# Side-chain changes in a minibinder against a RusA family endodeoxyribonuclease

The target is a RusA family crossover junction endodeoxyribonuclease from Burkholderiaceae.

Target sequence: MLTVKLPYPISANRYWHPVRIGPRITIVPTKEAKAYKAEVALLCRAAGMKPITGRVHVHLDLYPQRPQDWQKRMRVHGAAWDDTVRCLDVDNARKVVYDALNGVAFEDDGRIWSDSATRREPDGEARVVVTISSIATANPQAAFPADWTSPTQVRENSSTTQSALFDPLEV

Starting binder: QQEYYLSDKYFEFLLKLAKEFRKAGGSKETAKRARRRMKKWLRKNKNDEEARAFASRFIEALDAWLEAQ

Computed backbone of the complex, before any changes:
């Protein structure tokens, strides 16, 4: 499991824009998007991060900026005070953050097997906290007969893979 | 399981450098300035092993970014 604090993302409308390339209109990253992506990569790599291989679950906690008058808002609105706080749409924040982490926290965003995101009560600085977990690959079972045997119960024939060559056979 | 956290001791300094880089649109000039400032900061913290490791990785990331431009 991997957890990292990142800068509050820019909106998806500022991250991608349409451009004309010959006869086509193509959606491409903006200059601002490339800068955010580079900022994220710098922070992650300085922290010593290596991309997680395989399937991943990605969770975002999105914290909007706490306004200066937060105490007044709490007194006036009570438990609903953070309804008054401006925040990016969670789904747009996910798109931006996943693109920025591609090849940095995980090999490819196609390996995101599942995801979740939550908007959080502001507590100070605007930010996003990303938690990434590996997802184990399960044996296929839904289309197989009840007598299906696990691959771990038969000898592997992947002798071309050097890392697996000398694992002792156990139970 | 691995947890990747920047120490709070260094997070504000790194965030400031990265934000300056971002605001300048990720320019080569700003990247070179951030690298120079990180090297200066490293000299002030040379007896801190965590600071040396952090600064080294930040500089390596900046150099990789510069080469890709």

All structures and binding effects described here come from computation, and none has been measured.

## 1. R57N

Changing R57, in the binder's third helix, to asparagine is predicted to weaken binding. The arginine lies against target A46 and G48 and hydrogen-bonds to the A46 backbone. Asparagine may be too short to do that job here, but the mutant cannot be placed reliably on the target, so this is only an inference. The starting design remains the parent, meaning the best design so far, on which the next mutant is built.

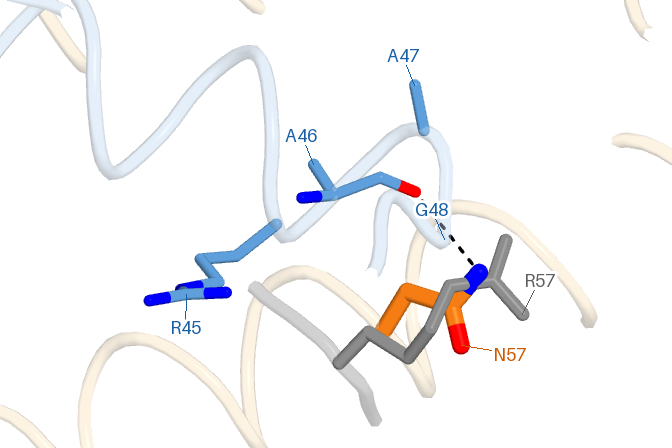
R57N near target R45, A46, A47 and G48, with the old side chain in gray, the new one in orange and target residues in blue. Dashes in these pictures mark polar contacts in a single prediction; the discussion ignores those that don't recur across predictions.

## 2. A64D

With A64D, further along helix 3, the modelled interface improves. The alanine has no lasting contact with the target, whereas aspartate forms a salt bridge with target R45. Pairing an unused position with a nearby opposite charge probably explains the gain, which comes even though binder Y5 loses its packing against target T3. A64D is carried forward.

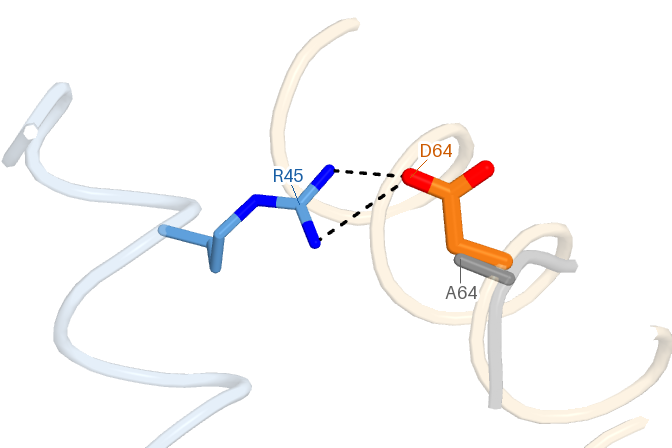
A64D beside target R45.

## 3. K19E, G26A and E60K

Together, K19E, G26A and E60K are predicted to weaken binding greatly. In the parent, all three positions only graze the target: K19 in helix 1 at E39, loop residue G26 at A35, and E60 in helix 3 at R45. The mutant has no dependable binding geometry. Both charge reversals would put like charges near each other, so repulsion is plausible, but it cannot be separated from the loss of glycine.

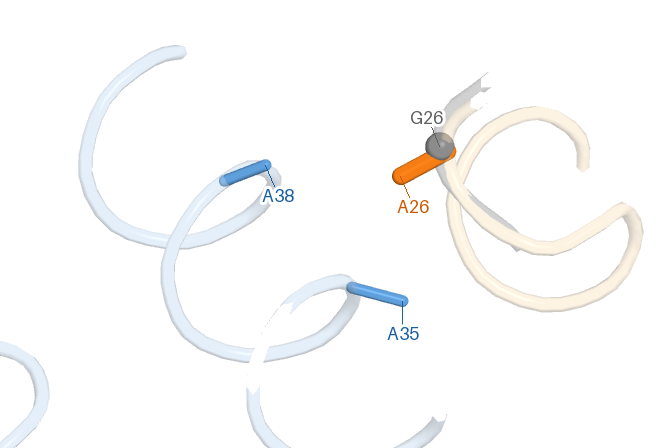
G26A with target A35 and A38.

## 4. G26L

The modelled interface deteriorates with G26L. Where glycine brushes target A35, leucine rests against A38, and binder Y5, F11 and L15 pick up target T3, R127 and E125, respectively. In helix 1, however, A18 loses target L43 and R22 loses target A35. The bulky side chain may shift that helix, trading useful contacts for less useful ones. The parent keeps its glycine.

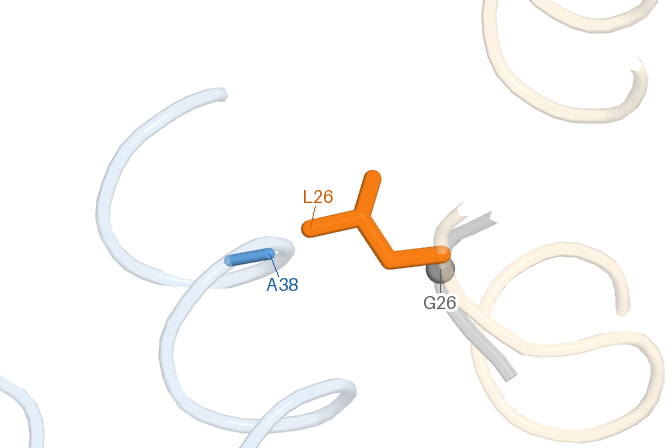
G26L next to target A38.

## 5. Y5D, R57N and A61G

Combining Y5D, R57N and A61G makes the modelled interface deteriorate sharply. In the parent, Y5 in the N-terminal loop skims target T3 and A47, R57 holds target A46 and G48, and A61 in helix 3 sits against target R45. Each change shrinks a side chain and could remove packing, but the mutant's position is too uncertain to show which matters.

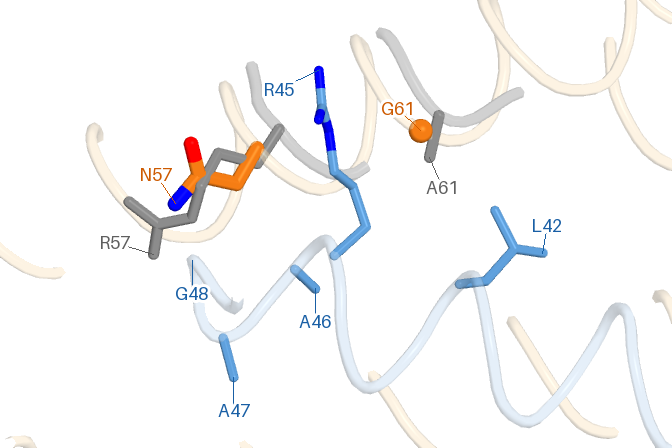
R57N and A61G with target L42 and R45 through G48.

## 6. R57N

R57N alone, now on the parent carrying D64, is again predicted to weaken binding. Asparagine keeps both the packing against target A46 and the hydrogen bond to its backbone, but it does not reach G48. Binder F54 also loses target A46, while Y5 regains target T3. Thinner coverage around the end of the target helix may be the cost, and the change is not kept.

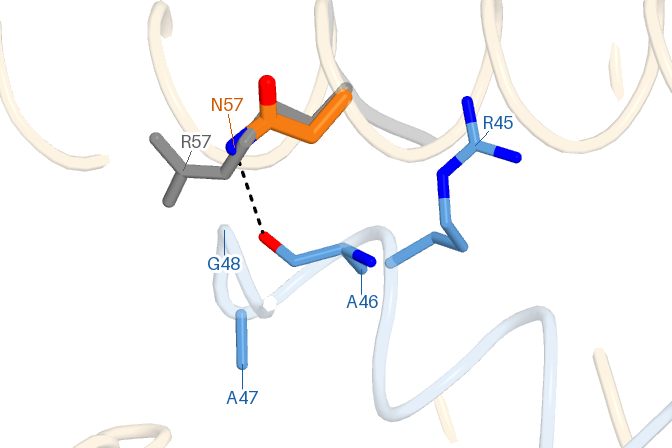
R57N alongside target R45 through G48.

## 7. A18E, R22Q and L62F

The mutant carrying A18E, R22Q and L62F is predicted to bind far more weakly. In the parent's first helix, A18 nestles against target E39 and L43, while R22 lies along target A35, Y36 and E39 and forms a salt bridge with E39. L62 in helix 3 meets target L42.

No trustworthy arrangement emerges for the mutant, although chemistry suggests possible causes. The changes put an acid beside target E39, remove its positive partner and add bulk near L42.

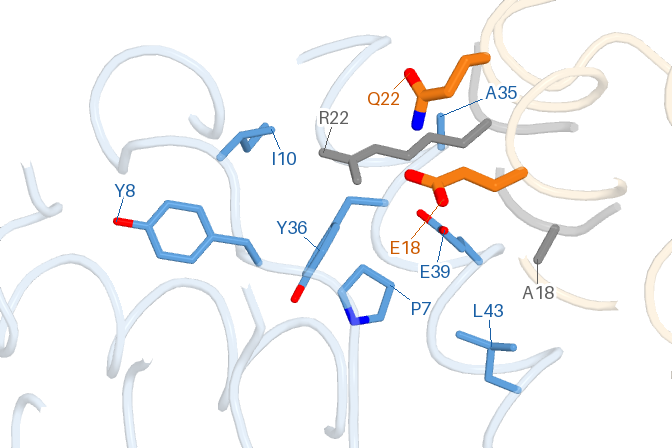
R22Q and A18E, overlaid on the parent's pose, with target residues including A35, Y36, E39 and L43.

## 8. K19R

K19R in helix 1 causes the modelled interface to deteriorate. Lysine and arginine are both positive, and each makes only glancing contact with target E39. The contacts do not explain the result, and K19 stays.

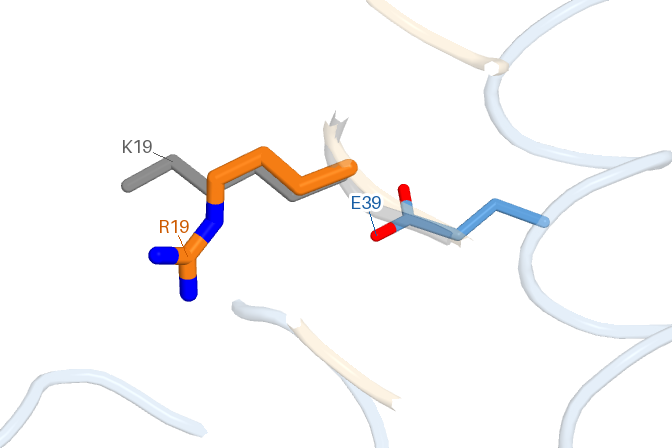
K19R near target E39.

## 9. A61G

On its own, A61G is predicted to weaken binding severely. The alanine methyl group presses against target R45, which glycine hardly reaches. Packing is also lost along helix 1, between binder A18, F21 and R22 and target L43, L42 and E39, respectively. A new hydrogen bond from binder Y4 to the target G48 backbone does not compensate.

Glycine both removes a packing surface and tends to destabilize helices, so it may unsettle how the whole binder sits. This change could account for much of the decline in mutant 5.

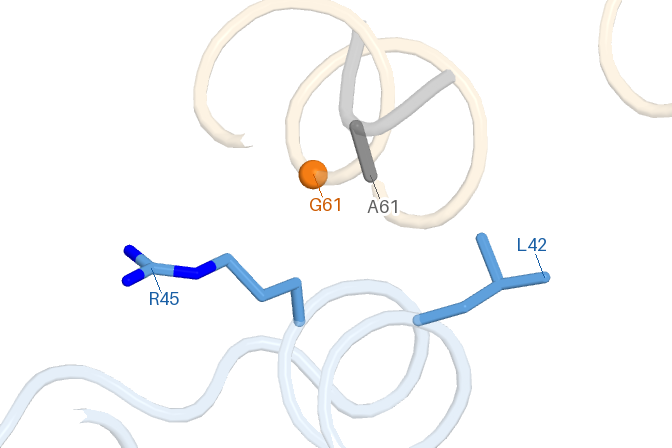
A61G with target L42 and R45.

## 10. F11M, F54H and R57N

With F11M, F54H and R57N together, the modelled interface improves greatly. Loop residue F11 leans on target K5, whereas methionine finds no steady partner. In helix 3, F54 lies against target A46 and A47; histidine keeps the A47 packing and adds a hydrogen bond to the A46 backbone. N57 retains arginine's hydrogen bond and packing at A46 but gives up G48, and binder F58 gains target L42.

Backbone carbonyls near the end of a helix often have spare hydrogen-bonding capacity, which histidine can use and phenylalanine cannot. That may be the benefit, although no mutant isolates F54H or F11M. Since R57N alone is unfavorable in mutants 1 and 6, its companions either alter its effect or outweigh it. All three changes join A64D in the new parent.

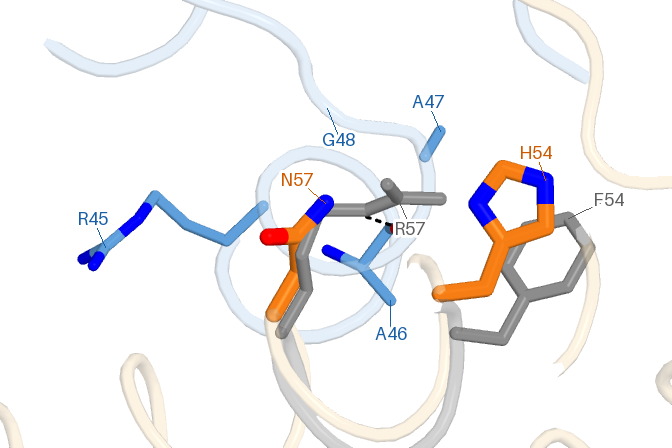
R57N and F54H around target R45, A46, A47 and G48.

## 11. K19R

On this parent, K19R leaves predicted binding about the same. The lysine's faint contact with target E39 gives way to a salt bridge between arginine and target E125. Such a pair may gain little more than it costs in lost hydration and side-chain freedom. The change is not adopted.

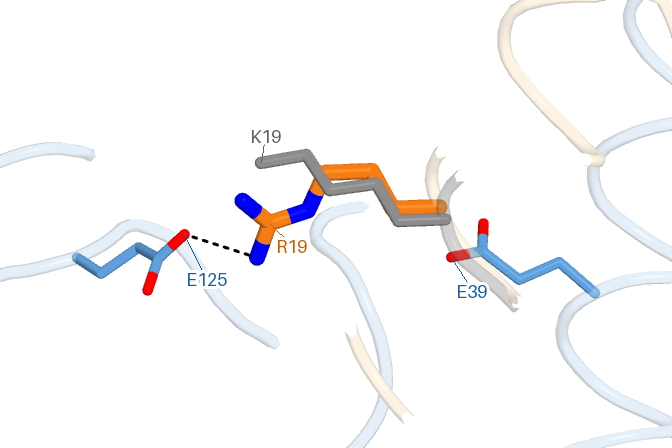
K19R with target E39 and E125.

## 12. L6P, G26L and A61G

The modelled interface deteriorates badly when L6P, G26L and A61G are combined. In the parent, loop residue L6 contacts target A47, G26 just reaches target A35, and A61 fits against target L42 and R45. The mutant's own contacts cannot be read with confidence. G26L and A61G are each unfavorable on the previous parent, so the result says little about proline at position 6.

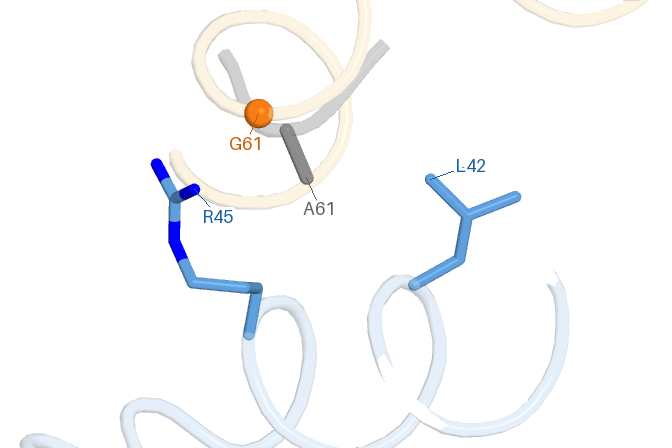
A61G, superimposed on the parent's pose, with target L42 and R45.

## 13. Y4F

Y4F, in the N-terminal loop, makes little difference to the modelled interface. Both residues lie against target L2, A47 and G48 and form a backbone-to-backbone hydrogen bond with target T3; phenylalanine also reaches M49. The ring and main chain appear to do the work, leaving the hydroxyl dispensable. The parent retains Y4.

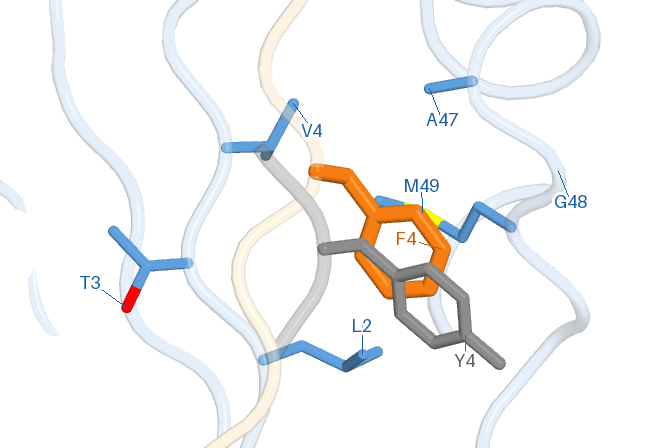
Y4F among target L2, T3, V4, A47, G48 and M49.

## 14. K9P, K19R and A24S

Predicted binding is essentially unchanged by K9P, K19R and A24S. Neither position 9 in the loop nor position 24 in helix 1 engages the target steadily, before or after. R19 again pairs with target E125, while binder D8 loses its salt bridge to target K5 and W65 loses its packing against target A38. These effects may cancel or may each be small, and none of the changes is kept.

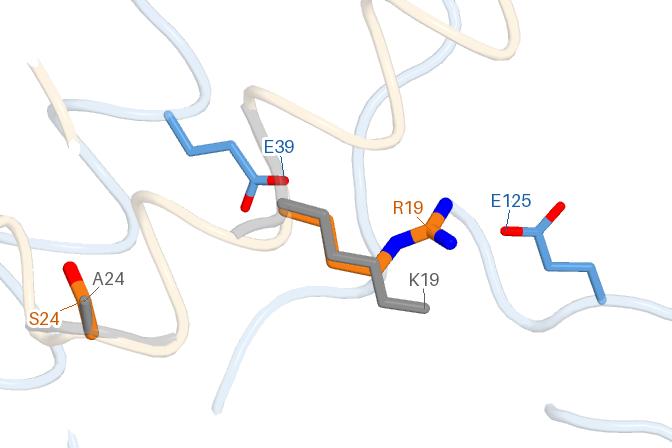
K19R and A24S, shown with target E39 and E125.

## 15. G26L

Made alone on the current parent, G26L is predicted to weaken binding drastically. Glycine has only a light contact with target A35, yet the leucine mutant has no well-defined placement. Together with mutant 4, this suggests that the loop needs glycine's small size or its unusual backbone freedom. A residue can matter while contributing almost no contact.

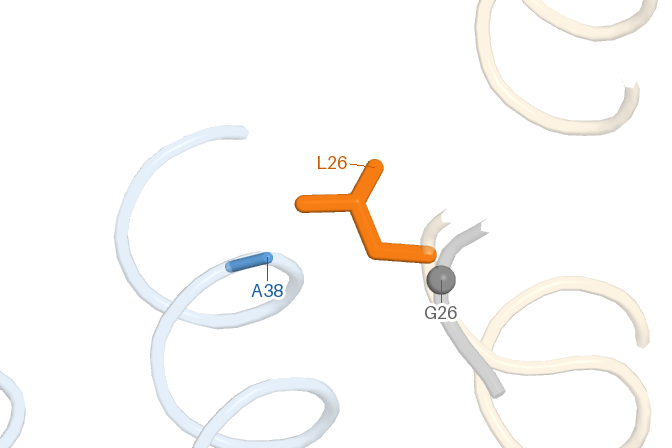
G26L, laid over the parent's pose, near target A38.

## 16. L6N, F58L and L62N

L6N, F58L and L62N bring a large deterioration in the modelled interface. The parent's residues all make nonpolar contacts: L6 with target A47, and F58 and L62 in helix 3 with target L42, with F58 also covering A46. Polar amides and a smaller side chain at 58 would probably cover this patch poorly. The mutant's geometry is uncertain, however, and no single change can be blamed.

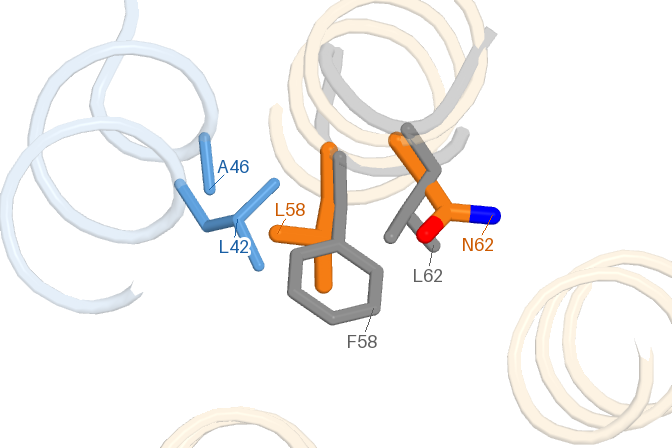
F58L and L62N, overlaid on the parent's pose, with target L42 and A46.

## 17. E3D, Y4F and N57H

The combination of E3D, Y4F and N57H is predicted to weaken binding substantially. Loop residue E3 grazes target M1, L2 and T3, and the shorter aspartate only M1 and L2. F4 keeps the ring contacts and adds target M49, but the backbone hydrogen bond to T3 disappears. H57 lies against target A46 and G48, with its hydrogen bond moved from the A46 backbone to that of G48. Binder L15 also gains target L43.

Because Y4F alone is neutral, suspicion falls on N57H, E3D or their interplay with it, perhaps through the disturbed hydrogen bonds.

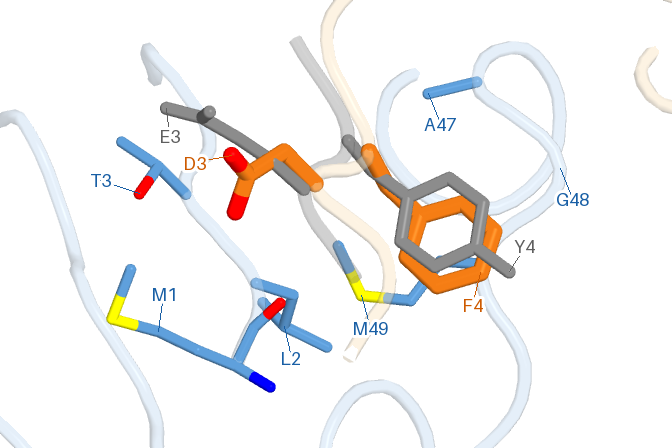
Y4F and E3D with target M1 through T3 and A47 through M49.

## 18. S27D

The modelled interface holds roughly steady with S27D. Neither residue at this loop position makes a persistent target contact. Elsewhere, binder Y4 gains target V4, and the salt bridge from binder D8 to target K5 drops out. The added charge seems to be tolerated, but it is not carried forward.

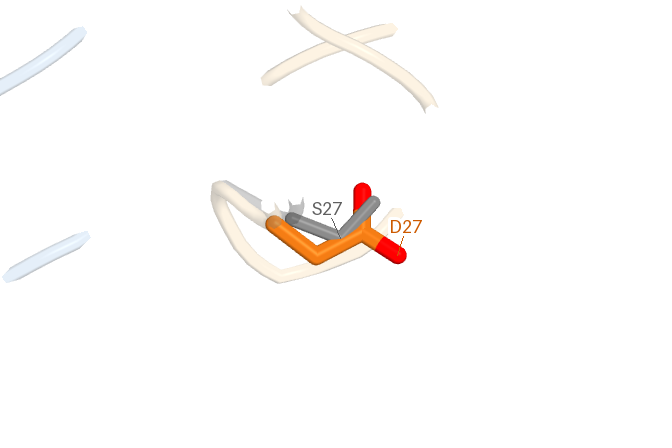
S27D, with no target residue close enough to be drawn.

## 19. D8E

D8E has no appreciable effect on predicted binding. The loop aspartate forms a salt bridge with target K5, while the longer glutamate has no stable contact. As in mutants 14 and 18, losing this pair appears to cost little, and the parent stands.

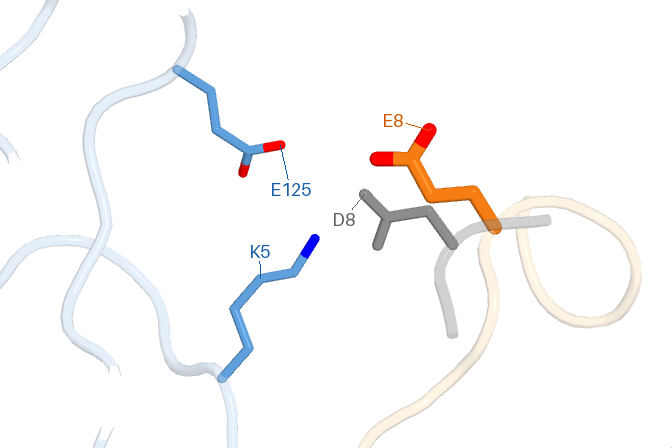
D8E with target K5 and E125.

## What this target wants from a binder

The best design overall is mutant 10, which carries F11M, F54H, R57N and A64D. Its interface is modelled with confidence, and it is predicted to bind far more strongly than the starting design.

Final binder: QQEYYLSDKYMEFLLKLAKEFRKAGGSKETAKRARRRMKKWLRKNKNDEEARAHASNFIEALDDWLEAQ

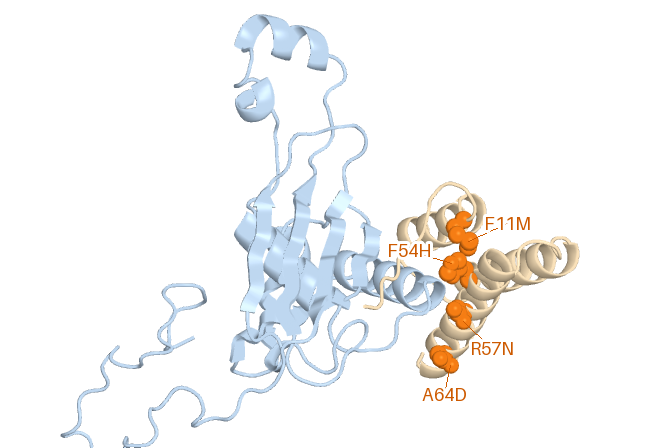
The whole final complex, with the target in pale blue, the binder in pale orange and side chains that differ from the start as orange spheres.

The predictions favor a binder that covers the target helix from A35 to A47 with closely fitting nonpolar side chains. Binder F21, F58, A61 and L62 surround target L42, while L6, L14, A18 and W65 meet target A47, A46, L43 and A38, respectively. Among these, only A61 is changed on its own, and alanine is strongly preferred to glycine. The case for the others rests on their contacts or on combined changes.

Around that patch, the favored design pairs binder D64 with target R45 and binder R22 with target E39. It offers hydrogen bonds to the target A46 backbone from H54 and N57, a pairing supported only as a set with M11. Binder Q2 and Y4 bond through their backbones to target M1 and T3, and either tyrosine or phenylalanine serves at position 4.

The predictions argue against leucine in place of binder G26, glycine at 61 and R57N by itself. Less directly, they discourage polar replacements in the nonpolar patch and like charges facing target E39 or R45. Salt bridges from binder positions 8 and 19 bring no evident predicted benefit, so the priority is close packing on the target helix, with partners for its charged side chains and the backbone at its end.